Mutations in a minibinder against a RimJ/RimL family N-acetyltransferase

A binder at this site must accommodate charged, polar and hydrophobic groups lying close together. The target, a RimJ/RimL family protein N-acetyltransferase from Desulfobulbales, presents acidic side chains beside leucine, tryptophan and proline, along with a loop containing asparagine and glycine. All structures and outcomes described here are computed, and none has been measured.

Target sequence: MIIRISMTIFGNTIKTPRLVLRKVDEEDIPLLVDWSNSEVAHGEYLTPDRISVEQCRKEHLAGMHWNEQKRAFIIEVKNGLPIGTIHYWIRPEQHHCGVMALKIAEQQYRSNGYGTEAQKYIIIHLMQRVKLAAVEMYTDIDNISQQRCLHKLGFELVKSLQYADGGVKRTGHLYRLDAEHFRNTPMYHFHYE

Starting binder, 90 residues: MSDFDYDNLDGLSFDQILEALEEAAETEDRKEKFARLDRVFAVLRQKFGFSSVQLYRLHKLAAAGQLAELLRVARRAYRSTQRRRFRSRR

The two are predicted to dock like this:
Amino acid sequence: MIIRISMTIFGNTIKTPRLVLRKVDEEDIPLLVDWSNSEVAHGEYLTPDRISVEQCRKEHLAGMHWNEQKRAFIIEVKNGLPIGTIHYWIRPEQHHCGVMALKIAEQQYRSNGYGTEAQKYIIIHLMQRVKLAAVEMYTDIDNISQQRCLHKLGFELVKSLQYADGGVKRTGHLYRLDAEHFRNTPMYHFHYE
Amino acid sequence: MSDFDYDNLDGLSFDQILEALEEAAETEDRKEKFARLDRVFAVLRQKFGFSSVQLYRLHKLAAAGQLAELLRVARRAYRSTQRRRFRSRR
Repeated sequence: MIIRISMTIFGNTIKTPRLVLRKVDEEDIPLLVDWSNSEVAHGEYLTPDRISVEQCRKEHLAGMHWNEQKRAFIIEVKNGLPIGTIHYWIRPEQHHCGVMALKIAEQQYRSNGYGTEAQKYIIIHLMQRVKLAAVEMYTDIDNISQQRCLHKLGFELVKSLQYADGGVKRTGHLYRLDAEHFRNTPMYHFHYE
Repeated sequence: MSDFDYDNLDGLSFDQILEALEEAAETEDRKEKFARLDRVFAVLRQKFGFSSVQLYRLHKLAAAGQLAELLRVARRAYRSTQRRRFRSRR
């Protein structure tokens, strides 16, 4: 079964009180590569991807950043400055479930609620416009700040798992927010455009 | 004491905006520095057509304190936007 992905009423853009989440464009490729290769942009809990501009552009032109199954957004503050990415993809065998991933790549914008705000508004879009039954997220077990953020957003721990990432063993958590819990979480009952 | 009213930059020439950019980047208080940069970047975006990627580069240079390179990159970006405007006036 194919889940039809609904666009927002603003097309490829989601506006929040302090942010604009906009579709990744080809012009952004050098920026994405810089963030993907940066230790600082990843912080303690993510491993840099080490991708070339040529490979990233090829992936973009092949639709890997924007298609019916996955969408990547640039997170901008209102003045137009890009500070990170947020993207989601639909699980191949659970078409009503999406997985979300966030990176606030500019260090000075971390711990200011921008990540929570970006996630909140993507979740509203996914639950109300795309009409997913659930949204999931993986996080490192040691990333207490993100875990607190996910609890505020109404996510519940599903399971813990261990994996290797580029030779580094990590313990992660899978968190889930289902549509019923979304409707009962007060944070989503009041939002700005 | 500041030479600029960061709440009213819209009427400035590009050279005056570069002076405001330099003053903002030299600001000692971190919170004030980024508030001033925010205002300058808004004008660069809205009035002078700078792209998100151009603003990103200026932001990194300002945060690193590389003032000479910041101004060189801003002037290069400005010249690039002027060439695009010339081509698009058909």

The starting binder engages the target through its second and third helices. On helix 2, Asp38 and Phe41 meet target Asn79. On helix 3, Ser52, Val53, Leu55, His59 and Lys60 all touch the target, while Tyr56 lies against target Leu31, Asp34, Trp35 and Pro82 and hydrogen-bonds to that aspartate. Mutations always refer to the binder. Each design is built on and compared with the working design, the best so far.

Design 1. Asp38Phe + His59Asn is predicted to be helpful. On helix 2, Phe38 exchanges the aspartate's hydrogen bond to target Asn79 for packing against Val77 and Asn79, with a backbone hydrogen bond to the latter. On helix 3, Asn59 still touches target Leu81 but lacks the histidine's bond to Gln108. Binder Phe41 and Leu55 now also reach Leu81, and Phe34 reaches target Tyr109. Broader nonpolar contact may explain the gain, though the mutations are not separated. Both enter the working design.

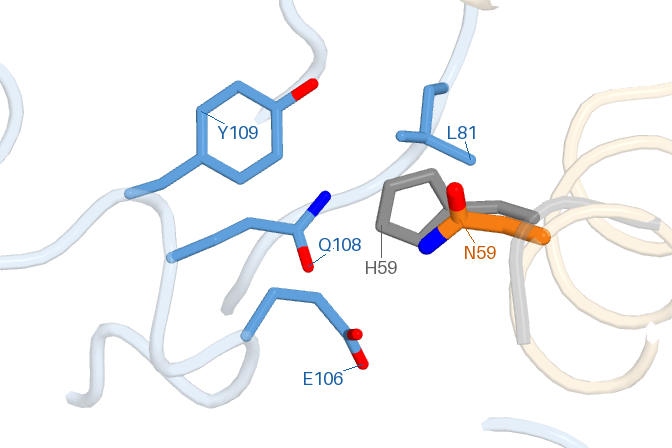
His59Asn beside target Leu81, Glu106, Gln108 and Tyr109, with the old side chain gray, the new one orange and target residues blue. Only one of the repeated predictions is pictured each time, with dashes for its possible hydrogen bonds; the discussion ignores those that don't recur across predictions.

Design 2. Val53Thr + Leu55Ile + Lys60Arg, all in helix 3, scores far below the working design. Thr53 adds a hydrogen bond to the backbone of target Glu27, and Ile55 retains target Gly80 and Leu81. Arg60, however, only grazes target Glu106, with which the lysine formed a salt bridge. Binder Phe41 also loses Leu81, and Tyr56 loses Glu106. Keeping the same charge or size thus does not guarantee the same fit.

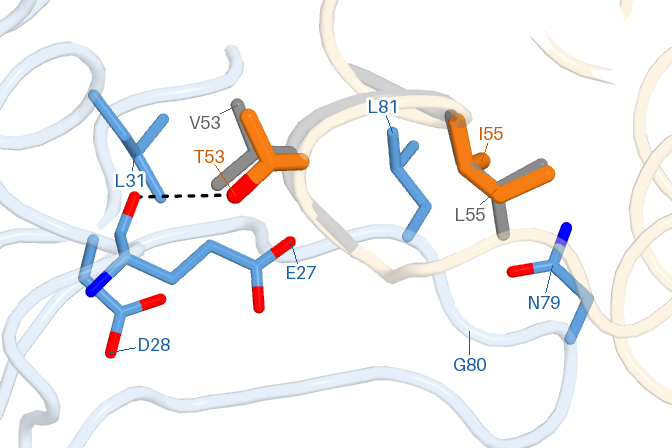
Leu55Ile and Val53Thr near target Glu27, Leu31, Gly80 and Leu81.

Design 3. With Phe34Trp + Phe38Tyr + Leu55Ala, predicted affinity is lower. Trp34, on helix 2, keeps target Gln108 but leaves Tyr109, while Tyr38 reproduces the phenylalanine's contacts. Ala55 no longer reaches target Gly80 and scarcely meets Leu81, probably leaving a gap. Binder Arg45 gains a hydrogen bond to the Gly80 backbone, but Phe41 loses target Asn79 and the Lys60 salt bridge disappears.

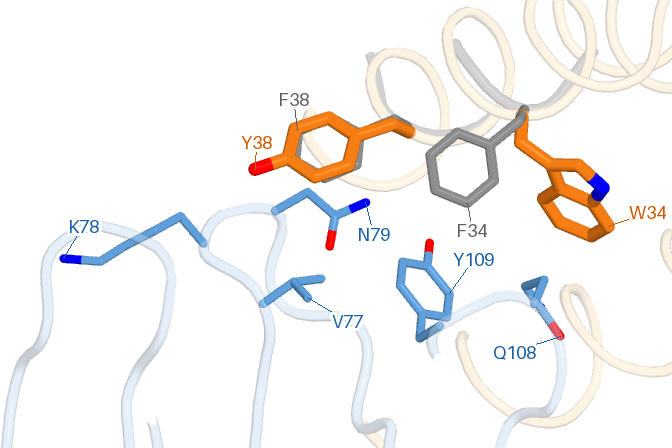
Phe38Tyr and Phe34Trp with target Val77, Asn79, Gln108 and Tyr109.

Design 4. Ser52Gln + Leu55Met comes out far behind in the prediction. No reliable binding mode emerges, so new contacts cannot be assigned. In the working design, the small Ser52 hydrogen-bonds to target Arg22 and rests on Pro82, and Leu55 covers target Gly80 and Leu81. Glutamine may be too long for this close approach, although methionine could also contribute.

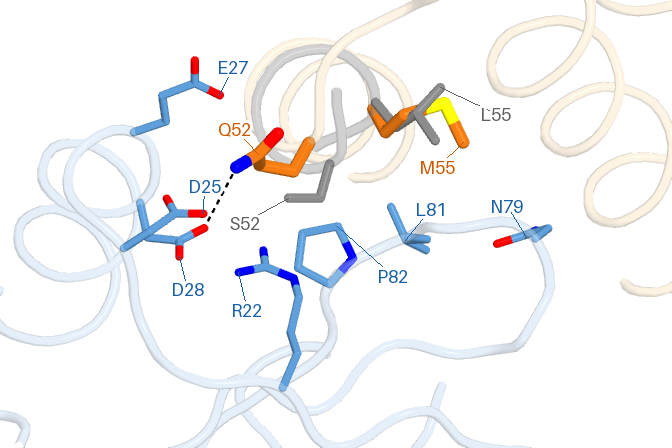
Ser52Gln and Leu55Met with target Arg22, Glu27, Leu81 and Pro82.

Design 5. Phe34His + Ser52Ala + Val53Leu scores above the working design. His34 keeps target Tyr109 and releases Gln108. Ala52 stays on target Pro82 without the bond to Arg22, which therefore appears dispensable. Leu53 contacts target Pro30 and Leu31, whereas valine lay against the charged Glu27. This better hydrophobic match is a plausible source of the gain, but it is not tested alone. All three mutations are carried forward.

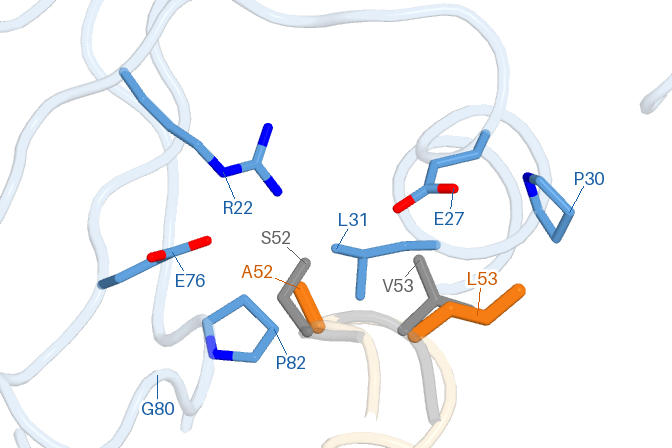
Ser52Ala and Val53Leu among target Arg22, Glu27, Pro30, Leu31 and Pro82.

Design 6. Met1Asp + Phe41Tyr + Ala68Asp is predicted to be very harmful. Tyr41 holds target Leu81 but loses Asn79. Neither position 1, at the chain's start, nor position 68, in helix 4, has a persistent target contact before or after mutation. So small an interface change hardly explains the drop, and an aspartate may instead disturb the binder's own fold.

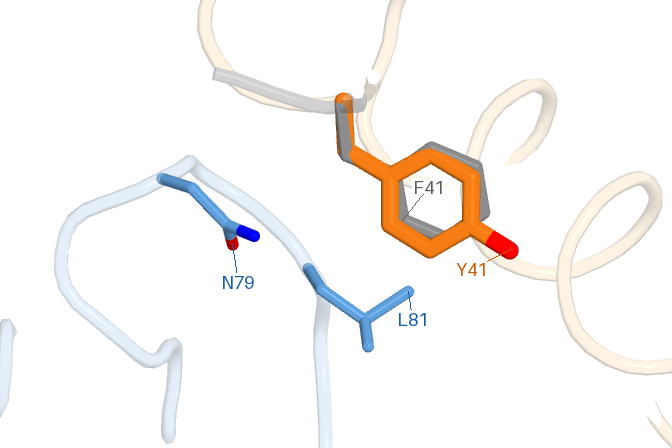
Phe41Tyr next to target Asn79 and Leu81.

Design 7. Predicted affinity is much lower for Phe38Asp + Leu53Ser + Gln66Asp. Asp38 hydrogen-bonds to target Asn79 but gives up Val77. Ser53 bonds to the backbone of target Glu27 in place of the leucine's packing on Pro30 and Leu31. Loop position 66 remains off the interface. The hydrogen bonds seem to be poor compensation for the hydrophobic surface left uncovered.

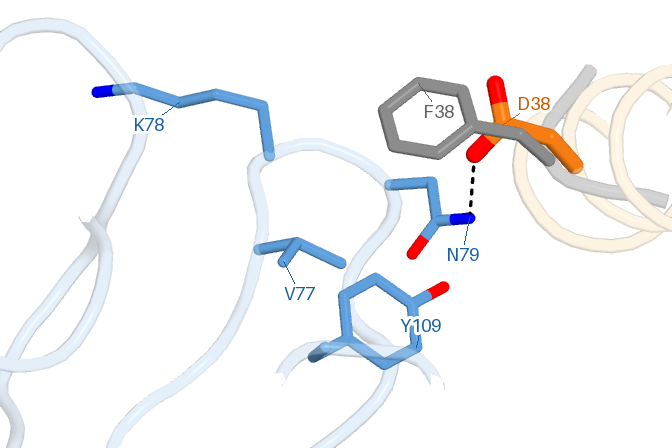
Phe38Asp with target Val77, Lys78, Asn79 and Tyr109.

Design 8. His34Asn + Ala52Leu + Tyr56Pro falls far below the working design in the prediction. The binder has no dependable placement on the target. The mutations remove the histidine from target Tyr109, add bulk where alanine met Pro82, and delete the ring that spanned target Leu31, Asp34, Trp35, Pro82 and Glu106. Proline also lacks the amide hydrogen needed within a helix and may distort helix 3.

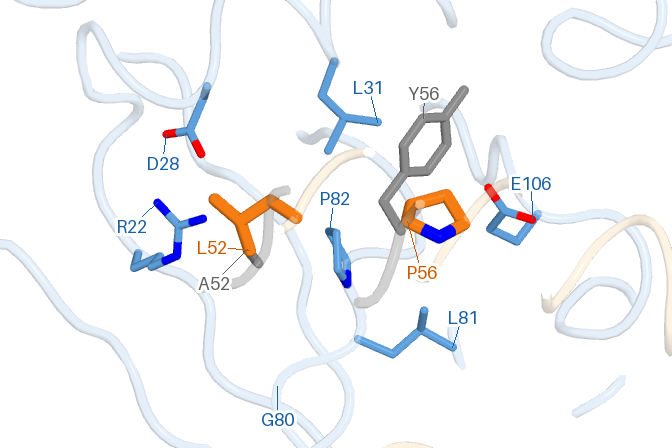
Tyr56Pro and Ala52Leu near target Leu31, Leu81, Pro82 and Glu106.

Design 9. His34Asn + Phe41Ser + Tyr56Ser is predicted to be strongly harmful. Again, the modelled complex is too uncertain to interpret. Serine is easier on a helix than proline, but it cannot replace Phe41 over target Asn79 and Leu81, or Tyr56 over Leu31 and Trp35. With His34 also replaced, the loss of aromatic surface is a likely cause that cannot be traced to one position.

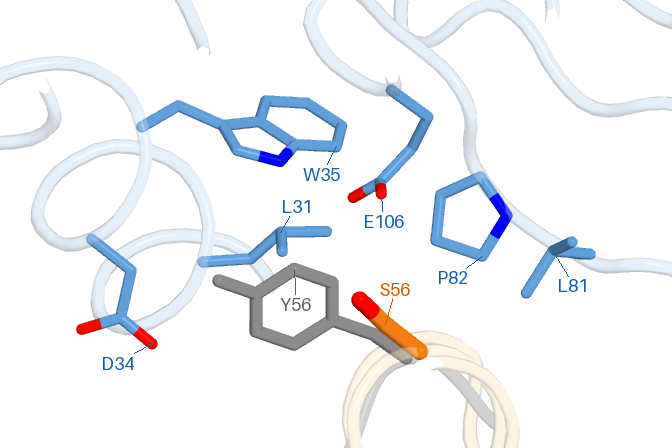
Tyr56Ser facing target Leu31, Asp34, Trp35 and Pro82.

Design 10. Ala52Val + Leu55Phe scores well below the working design, by a large margin. The binder shifts: Val52 moves from target Pro82 to Glu27 and Leu31, while Phe55 extends from Gly80 and Leu81 onto Pro82. Binder Arg45 gains a salt bridge to target Glu27, Leu53 reaches target Asp34, and Tyr56 bonds to Glu106. Meanwhile His34 loses target Tyr109, and Phe38 loses Val77 and its backbone bond to Asn79. Extra bulk on helix 3 seems to pull helix 2 out of place.

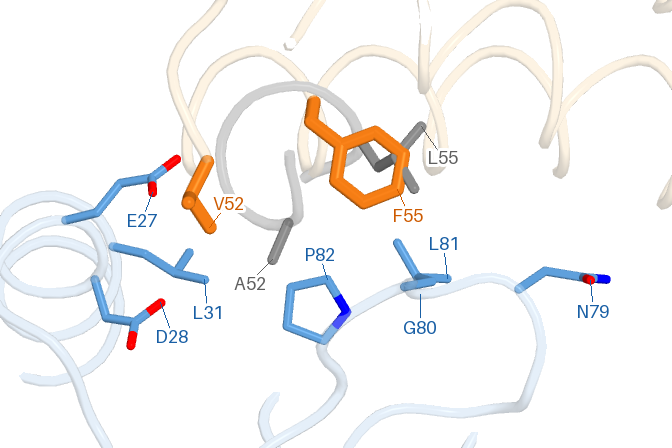
Leu55Phe and Ala52Val with target Glu27, Leu31, Gly80, Leu81 and Pro82.

Design 11. Arg45His + Arg76Glu is predicted to be harmless, leaving the ranking about level. His45, on helix 2, settles against target Asn79 and Gly80, which the arginine only brushed. Position 76, in helix 4, makes no lasting target contact with either charge. The added packing brings no evident gain in this pairing, and neither mutation is kept.

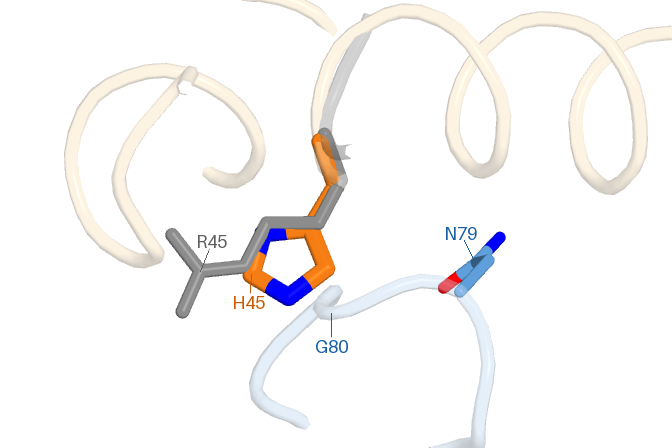
Arg45His beside target Asn79 and Gly80.

Design 12. For His34Arg + Phe38Asp, predicted affinity is far lower. Arg34 stays against target Tyr109 and adds a hydrogen bond to it. Asp38 bonds to both Asn79 and Tyr109, but the phenylalanine's packing against target Val77 and Asn79 is gone. As in design 7, a carboxylate seems a poor substitute for the ring, perhaps because it is costly to strip of water.

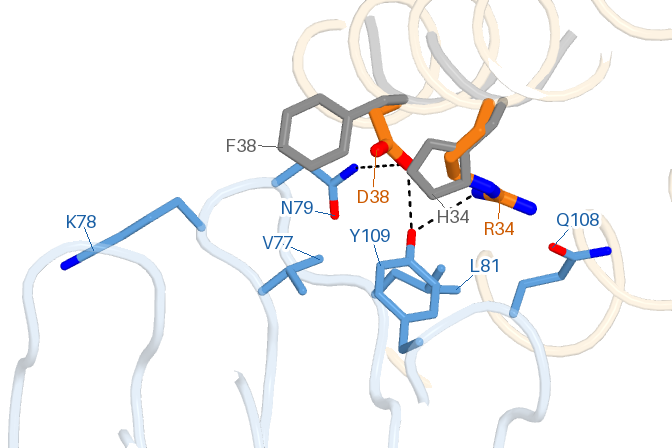
Phe38Asp and His34Arg near target Val77, Asn79 and Tyr109.

Design 13. Asp7Gly + Arg45His + Ser51Arg comes out ahead in the prediction. Arg51, in the loop before helix 3, lies along target Glu27 and forms a salt bridge with it, where serine was barely in reach. His45 again covers target Asn79 and Gly80, and loop position 7 stays away from the interface. Because His45 brought no gain in design 11, the new charge pair is the likeliest contributor, although it is not isolated. All three mutations join the working design.

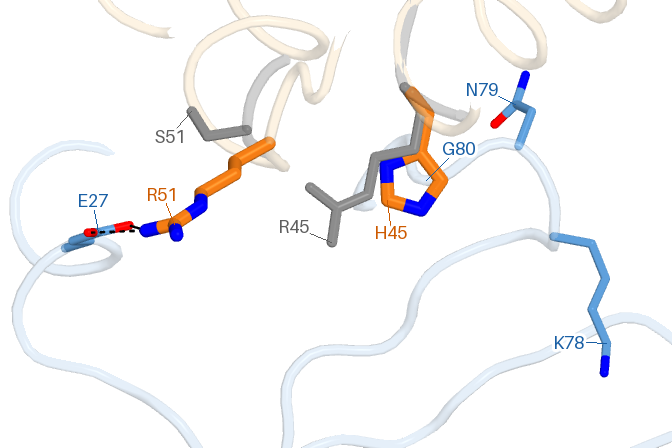
Arg45His and Ser51Arg with target Glu27, Asn79 and Gly80.

Design 14. Phe41Arg + Ala52Thr + Tyr56Asn scores far below the working design. The prediction yields no trustworthy complex. Polar side chains replace the rings that covered target Leu81, Leu31 and Trp35, and a branched threonine replaces the alanine against Pro82. Any of these could spoil the fit, and the result echoes design 9, which also removes both rings.

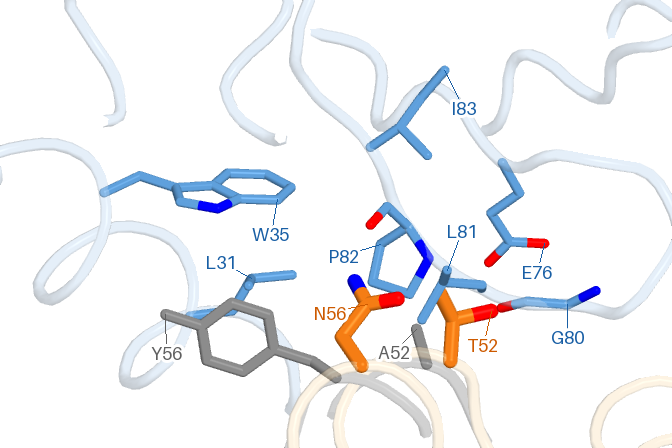
Ala52Thr and Tyr56Asn, laid onto the earlier design's pose, near target Leu31, Trp35 and Pro82.

Design 15. Glu32Leu + Phe41Tyr + Ala63Gly leaves predicted affinity essentially unchanged. Tyr41 again touches target Leu81 without Asn79. Binder Phe38 exchanges its packing on Asn79 for target Leu81 and Tyr109, and Tyr56 loses Glu106. Positions 32 and 63, in helices 2 and 3, form no steady target contacts. Tyrosine is thus tolerated at 41 here, which points toward the aspartates in design 6. The working design is retained.

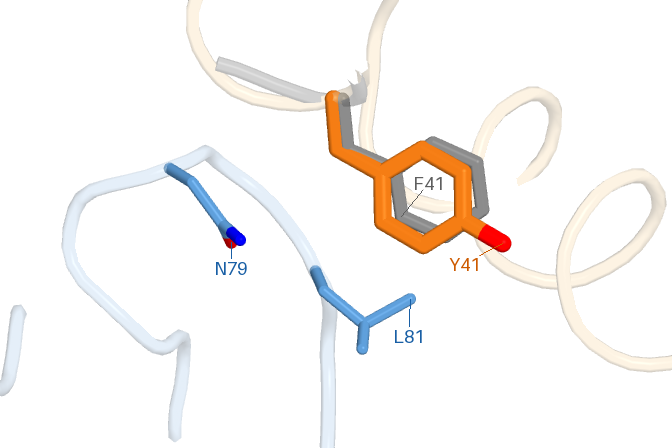
Phe41Tyr with target Asn79 and Leu81.

Design 16. Phe38Ile + Ala42Glu + Tyr56Trp is predicted to be highly harmful. Ile38 keeps the backbone bond to target Asn79 but packs against Tyr109 instead of Val77 and Asn79. Glu42 brings a charge to the helix 2 position where alanine touched Asn79. Trp56 preserves most of the tyrosine's packing, while its hydrogen bond goes to target Glu106 instead of Asp34. Binder Asn59 gains a bond to target Gln108. Many contacts survive, and the contacts do not identify which mutation is costly.

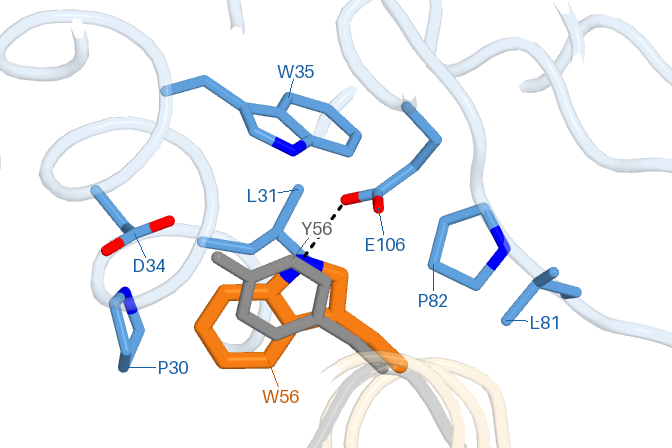
Tyr56Trp among target Leu31, Asp34, Trp35, Pro82 and Glu106.

Design 17. Met1Asp + Glu26Arg + Glu32Leu scores about the same as the working design and is not adopted. None of these positions, at the chain's start and in helices 1 and 2, consistently touches the target in either form. The tolerance of Asp1 here, with that of Tyr41 in design 15, leaves Ala68Asp as the main suspect in design 6, though the backgrounds differ.

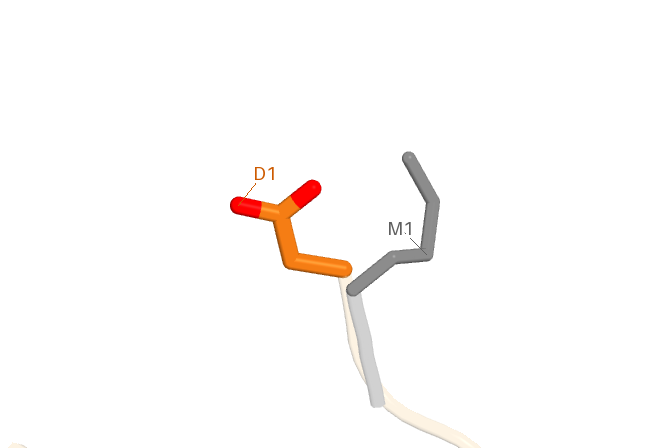
Met1Asp, with no target residue close enough to be drawn.

Design 13 is the best overall. It scores far above the starting binder, and its interface is predicted with confidence. It carries Asp7Gly + Phe34His + Asp38Phe + Arg45His + Ser51Arg + Ser52Ala + Val53Leu + His59Asn.

Final binder sequence: MSDFDYGNLDGLSFDQILEALEEAAETEDRKEKHARLFRVFAVLHQKFGFRALQLYRLNKLAAAGQLAELLRVARRAYRSTQRRRFRSRR

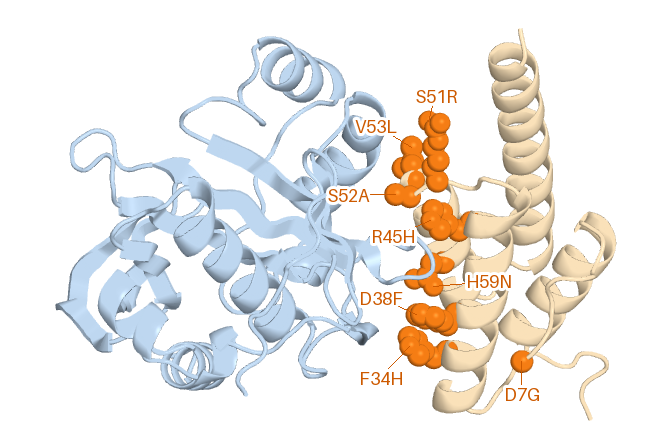
The whole final complex, with the target pale blue, the binder pale orange and side chains that differ from the start as orange spheres.

The predictions favor a binder that covers the target's Val77 to Pro82 segment and the neighboring Leu31 and Trp35 with closely fitted, largely nonpolar side chains. Since the mutations come in groups, each preference is an inference. On helix 2, the favored residues are phenylalanine at 38 against target Val77 and Asn79, and phenylalanine or tyrosine at 41 against Leu81. Histidines at 34 and 45 suit target Tyr109 and the Asn79 and Gly80 pair, respectively. Arginine at 51 complements target Glu27.

On helix 3, the predictions favor a residue as small as alanine at 52 against target Pro82, leucine at 53 against Pro30 and Leu31, and leucine at 55 against Gly80 and Leu81. Tyrosine at 56 combines broad packing with a hydrogen bond to target Asp34, and asparagine at 59 suffices beside Leu81. The predictions disfavor designs that enlarge position 52 beyond serine, reshape Leu55, replace Tyr56, remove the ring at 38 or 41, or trade hydrophobic packing for extra hydrogen bonds.